The target is an RQC domain-containing protein from Methanobacteriaceae.

Target sequence: MAYWICEKCKLHIPTTSQHRINKKCKCGGQLIWHDKLPQNSEEEESYYYKEISPFMHKIIKGYESAISRIILNCVDEVYFPVSTKITMLILQGNLTPFITKYQLNELETYSMLSNFTQKQLLTILDTLITYNFLKLEHQSRYSDKPVSNLRDEGMNYVSILKLTNEGEAFLNSDENMYLGFLDKLGILKG

Starting minibinder sequence: SRRRRLLGPAMRHIRSLIQEVNEEEDEEEREAKRDAVIEFLIEAYVFGFIDEEQLRSAISELQ

The predicted pose of the binder on its target:
């Protein structure tokens, strides 16, 4: 396994090709080809993938926080309980019969994350649940209320997303937080 | 104004990035930081966090 390694922020990009058109890291550093990981530093190797410049950390932190606030605001502005799947469809700008029926395409956050796949959105949502900004609640389909109007046929329970107190506090603050999901997604490709 | 509330923290973050670029005294380091911020601003514009006027204004403040 070979790598392009930024000399400045130490970002490691695994690759099978030594040909790269853009040899500039997002942090502004030079990407250098390595045909294998540097030798003789087992503990140091474990840290190389996490080491980025303070300035690049600041950029990522703000970007992750902006994406997260969009998602949290979507969950906050939906006026009835909806599933993870419906939440993702709103954010992607997918126009299904359900979204049309409940006018969810008129929400402020509709289509604001349309460049993300469902797999990418699930990774972000999992991160937000891990940080306790969101929680999944399982609701029984046997309630005496008309839950069947929101049902996914064939399931005994419906999982819905809810905003936690911590998520609401984050949504209403100016503080940015490093969440780590952009590394998992490769989102910074242009 | 609802859009401004949702994106206010992002705009303050952008201003902080611009300040850090402009405060960098080393010319080579300042250029590297500028390039990274411009790339981020283009991403922010593509995702709709800022509009074209905000993008142009932010780029004009970098120096």

All structures here are computed rather than measured, so every effect on binding is a prediction.

The first candidate, R2→N/F40→L/E43→G, greatly underperforms the starting design in silico. In that baseline, binder R2 on helix 1 lies against target E108. On helix 2, F40 rests on target I59 and Y63, while E43 grazes target Y63, I187 and L188. The candidate has no reliable modelled pose, so the loss cannot be traced to any one mutation, and the baseline stays.

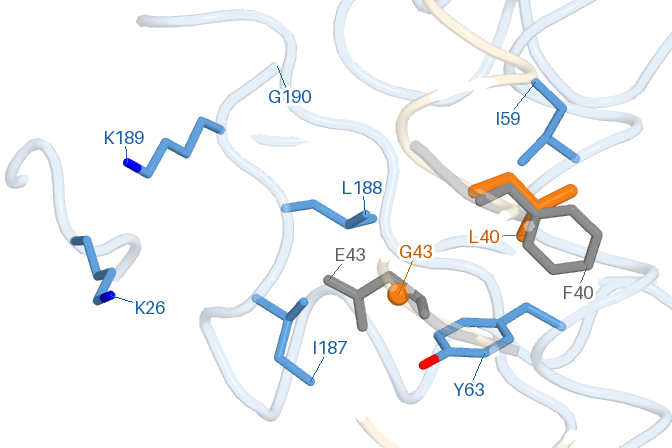
F40→L and E43→G near target I59, Y63, I187 and L188, with old side chains in gray, new ones in orange and target residues in blue. Each close-up shows one of several predicted models, with close polar atoms joined by dashes; a bond that most other predictions lack is treated as absent in the text.

With F47→N, the modelled interaction gets much stronger. The phenylalanine on binder helix 2 lay against target N115 and F116. Asparagine keeps the F116 contact and adds a hydrogen bond to target Y63, suggesting that a small polar amide suits this spot better than a ring. Elsewhere, binder A36 meets target F55, binder E39 meets target L188, and the hydrogen bond from binder H13 moves from the backbone of target K58 to that of I59. This candidate becomes the baseline.

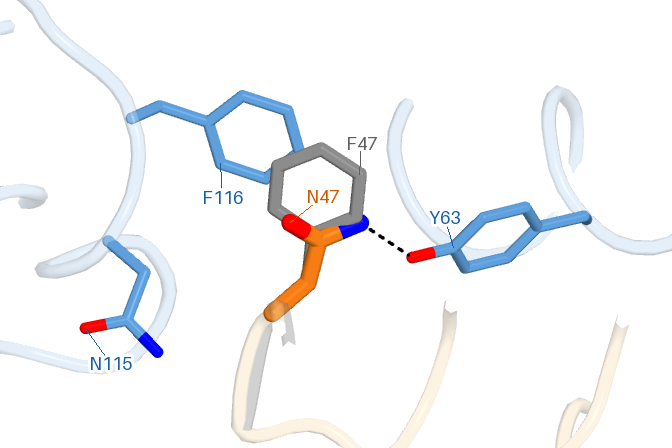
F47→N beside target Y63, N115 and F116, with the old binder laid onto the new pose.

R5→G/A36→F is predicted to be strongly deleterious and is dropped. Binder R5 formed a salt bridge with target E108, and A36 touched target F55. Glycine removes the charge and tends to destabilize helices, while a rigid ring may fit poorly in place of alanine. Either could matter, but the model finds no dependable pose to distinguish them.

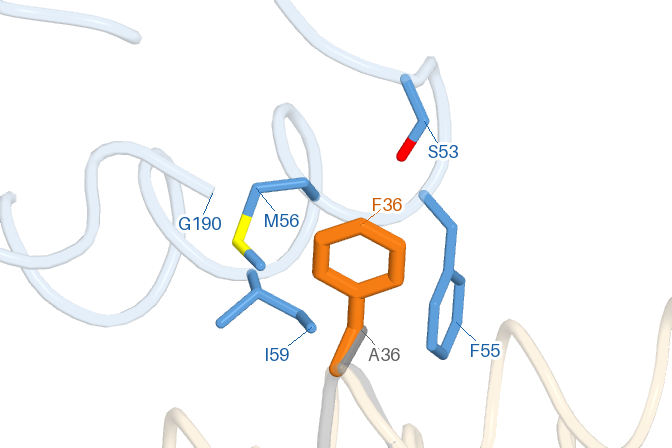
A36→F near target F55, M56 and I59, with the variant laid onto the earlier design's pose.

The pair E20→F/F40→M is far inferior by the score. In the baseline, binder E20 touches target F55 and pairs with the charge of target K58, while binder F40 sits against target I59, Y63 and L188. Phenylalanine cannot make that salt bridge, and methionine is more flexible than the ring it replaces. The new placement is too uncertain to assign blame, and neither mutation is kept.

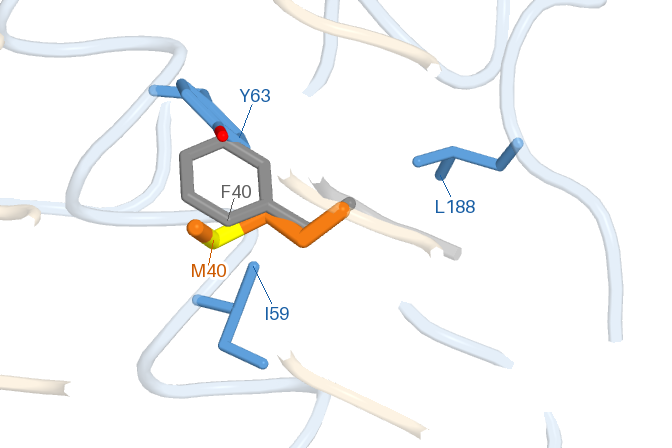
F40→M beside target I59, Y63 and L188.

For L6→V/N47→P/F49→A, the modelled interaction gets much weaker. Binder L6 reached target N73, E108, T109 and M112, whereas valine meets only I70 and N73. Proline at binder position 47 gives up the hydrogen bond to target Y63 and may distort helix 2. In the following loop, binder F49 covered target Y63, A66, I67, I70 and L113, but alanine merely brushes I70. These combined losses probably explain the decline, and the baseline stands.

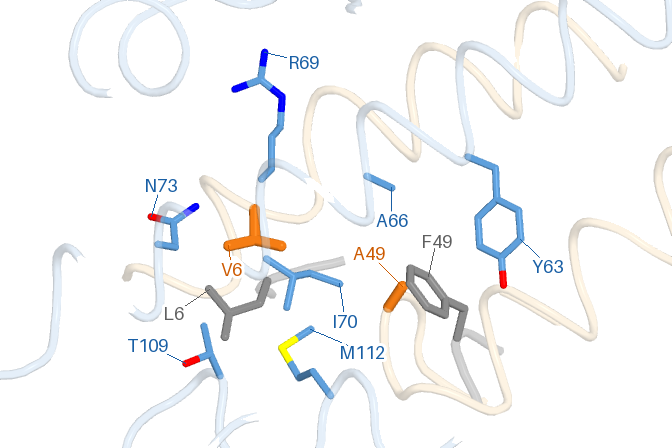
L6→V and F49→A among target Y63, A66, R69, I70, N73, T109 and M112.

A36→K on its own is predicted to be very harmful. The binder's alanine lay against target F55, while lysine contacts M56 instead. Contacts along helix 1 also rearrange, with binder L7 leaving target M112 and binder R5 losing its salt bridge to target E108. A plausible inference is that a positive charge is unwelcome beside this hydrophobic patch. Alanine stays.

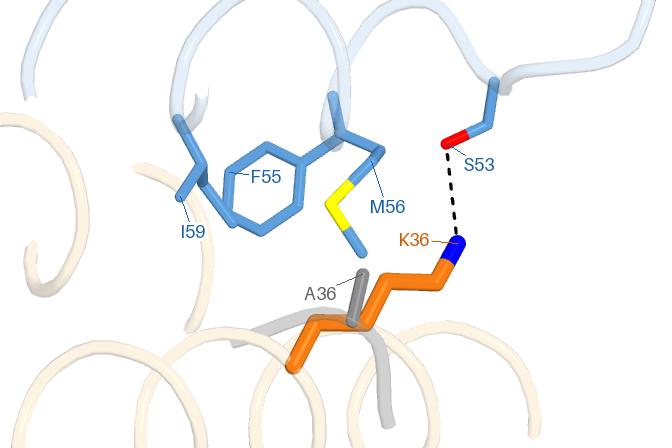
A36→K near target S53, F55, M56 and I59.

The candidate P9→E/V46→K outperforms the baseline in silico. Binder P9 had no steady target contact, whereas glutamate forms a salt bridge with target R69. Removing proline may also steady helix 1. Binder position 46 makes a backbone hydrogen bond to target N115 with either side chain. Meanwhile, binder R2 gains a hydrogen bond to target N73, a salt bridge to D76 and contact with E77, as binder R5 lets go of target E108. Both mutations are carried forward, with their separate contributions unknown.

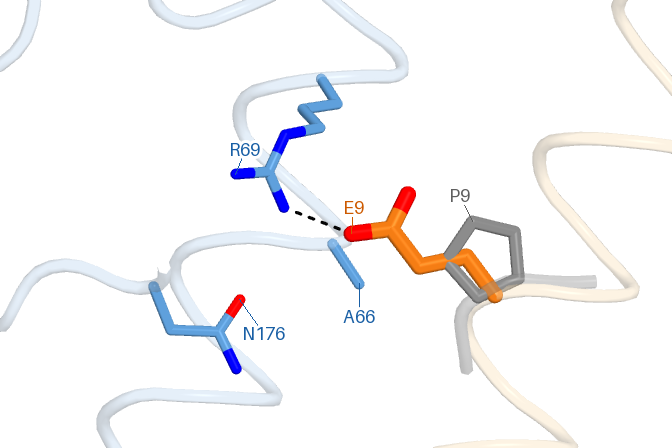
P9→E near target A66 and R69, with the old binder laid onto the new pose.

R34→K/D35→E/F40→L is predicted to be neutral. Binder positions 34 and 35 keep their charges and have no lasting target contact before or after. Leucine at 40 holds target I59 and Y63 but not L188, and binder E43 now meets target Y63. The salt bridge from binder E9 and the hydrogen bond from binder H13 disappear at no evident net cost. Leucine is tolerated here, hinting that the other mutations drove the first candidate's decline, although the baseline differed then. Nothing is carried forward.

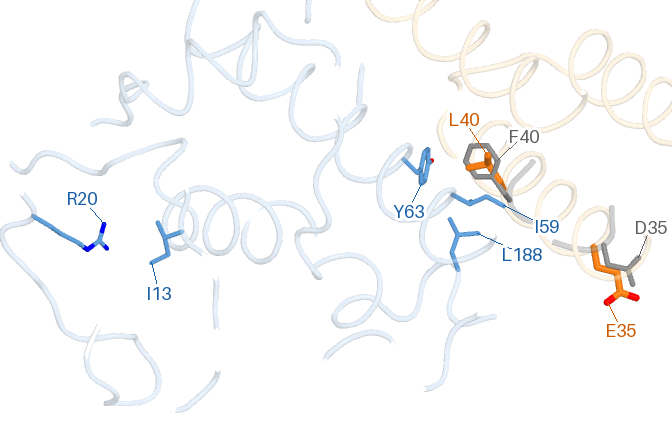
F40→L and D35→E, shown with target I59, Y63 and L188.

A36→L/F40→L is about level with the baseline by the score and is not adopted. Leucine at binder position 36 keeps alanine's contact with target F55 and extends to M56. Leucine at 40 again touches target I59 and Y63 while giving up L188. Position 36 can therefore hold something larger than alanine, which supports the idea that lysine's trouble involved charge rather than size alone.

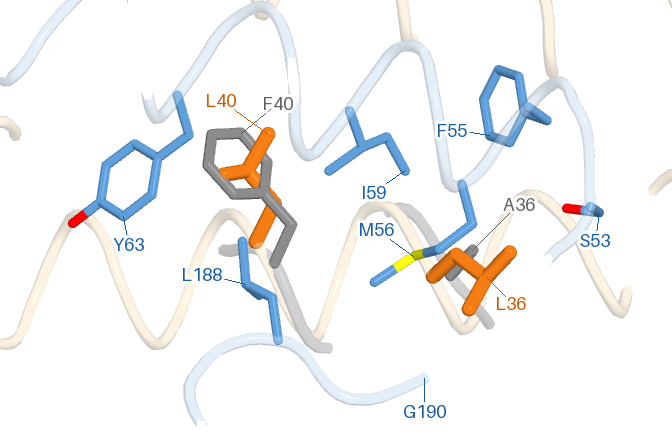
A36→L and F40→L beside target F55, M56, I59, Y63 and L188.

With R5→Q/E20→D, the modelled interaction is essentially unchanged. Binder R5 by now only skims target N73, and glutamine makes no steady contact. Aspartate at binder position 20 preserves both the F55 contact and the K58 salt bridge on the target, so a shorter acid appears sufficient. The baseline is retained.

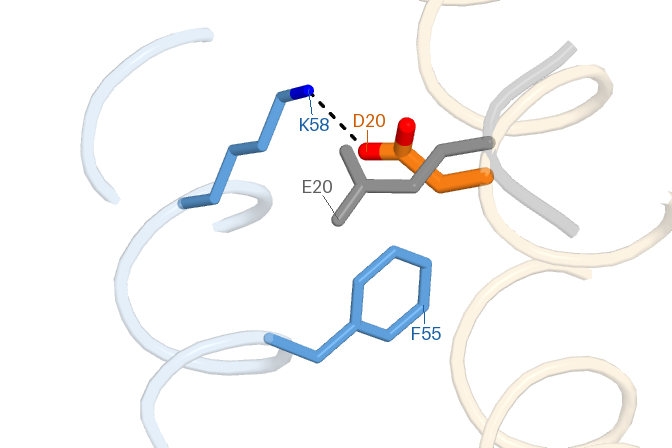
E20→D beside target F55 and K58.

E28→N is predicted to be harmless but no help. Neither side chain at this position on binder helix 2 holds a contact with the target, which probably explains why removing the charge matters little. The mutation is left behind.

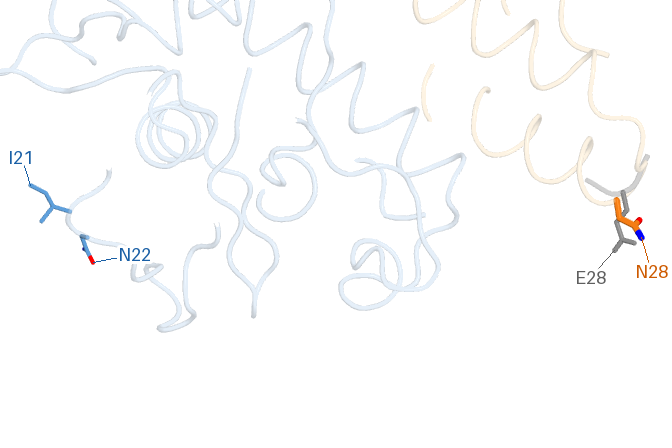
E28→N, shown with target I21 and N22.

The H13→T/N47→D candidate underperforms badly in silico. Binder H13 hydrogen-bonded to the backbone of target I59 and lay against I59 and G62, a reach threonine may lack. Aspartate at binder position 47 keeps the shape of asparagine, but loses its hydrogen-bond donor and brings a charge near target Y63 and F116. With no trustworthy pose, both explanations remain conjecture, and the baseline stays.

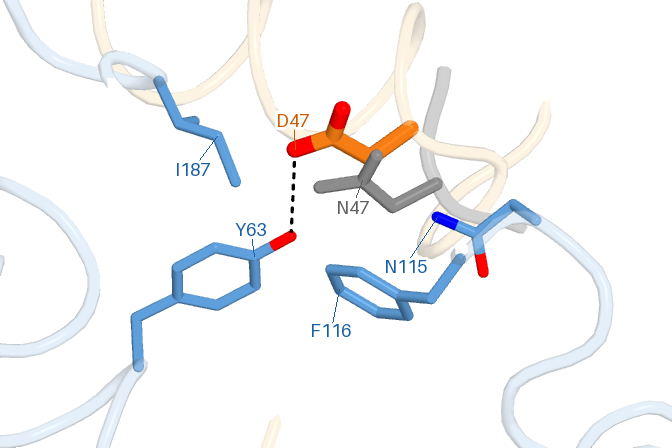
N47→D near target Y63, N115, F116 and I187.

L7→G/F49→H is predicted to be highly deleterious and is discarded. Binder L7 rested on target M112, which glycine scarcely reaches. Histidine at binder position 49 leaves phenylalanine's patch of target Y63, A66, I67 and I70, instead hydrogen-bonding to N115 and touching F116 and I187. The whole pose shifts, and binder R2 and R3 lose contacts with target E77, E108 and Y110. The new polar bond apparently cannot compensate for the lost hydrophobic anchors.

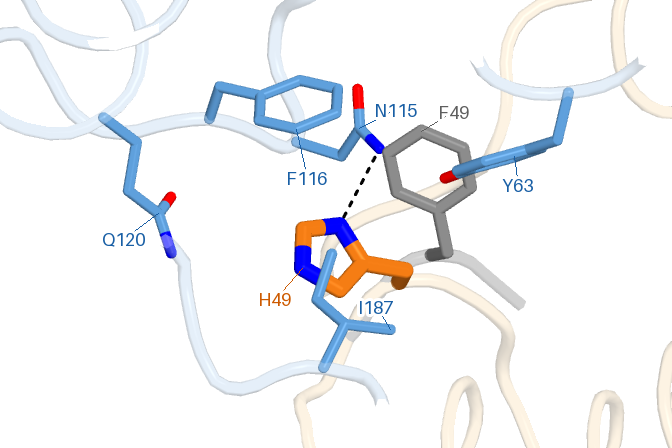
F49→H near target Y63, N115, F116 and I187, with the old binder laid onto the new pose.

E9→A/A10→F/E20→D is superior by the score. Alanine at binder position 9 gives up the salt bridge to target R69, so that pairing seems dispensable. At binder position 10, alanine had no steady contact, whereas phenylalanine settles against target Y63 and A66. Binder D20 keeps glutamate's contacts with target F55 and K58, and binder F49 gains target F116. The added aromatic surface is the likeliest source of improvement, though it is never tested alone. All three mutations enter the baseline.

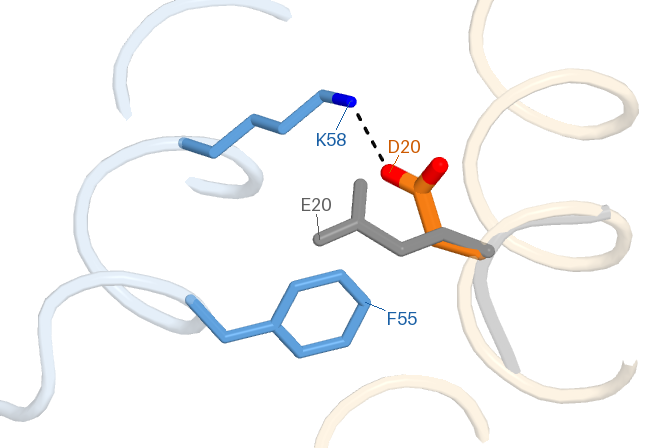
E20→D next to target F55 and K58.

K33→W/V37→D/F49→V makes the modelled interaction far weaker. Binder K33 and V37 both leaned on target F55, and binder F49 spanned target Y63, I67, I70, L113 and F116. Tryptophan adds bulk, aspartate puts charge beside an aromatic ring, and valine has less reach than phenylalanine. No credible pose emerges to separate these effects, and the baseline holds.

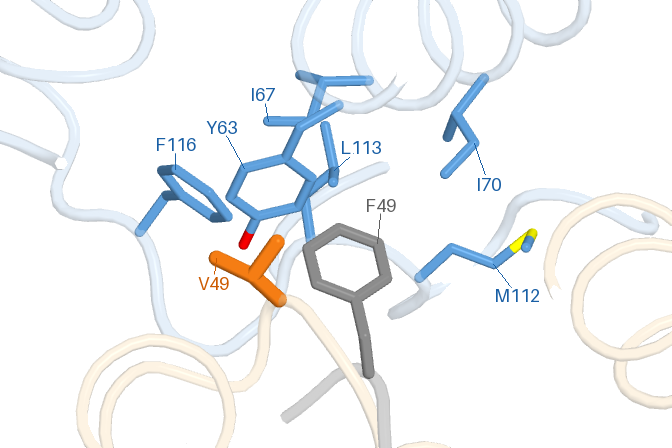
F49→V among target Y63, I67, I70, L113 and F116, with the variant laid onto the earlier design's pose.

The best design overall carries P9→A/A10→F/E20→D/V46→K/F47→N. It far outperforms the start in silico, and its interface is predicted with confidence.

Final sequence: SRRRRLLGAFMRHIRSLIQDVNEEEDEEEREAKRDAVIEFLIEAYKNGFIDEEQLRSAISELQ

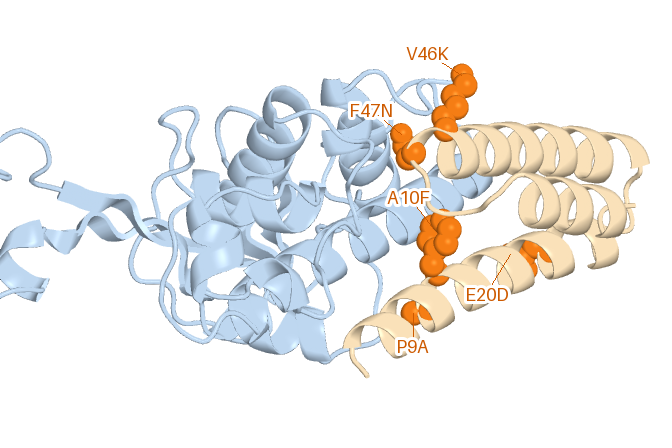
The final complex, with the target in pale blue, the binder in pale orange and side chains that differ from the start as orange spheres.

The predictions favor a binder that covers the target's helical face with hydrophobic side chains. Binder L17, V21, A36 and V37 gather around target F55, while binder F10, F40 and F49 surround target Y63, and binder L6 and L7 cover target M112. Leucine appears acceptable at binder positions 36 and 40. Phenylalanine is favored at 49, where every replacement accompanies a large decline, always alongside other mutations.

The clearest polar preference is asparagine at binder position 47, bonding to target Y63. The favored design also has binder H13 reaching the backbone of target I59, an acid at binder position 20 facing target K58, and binder R2 and R3 engaging target D76 and the loop around E108. The predictions argue against lysine at binder position 36 and, less certainly, against other charges in hydrophobic patches, glycine within the helices, and proline or aspartate at 47.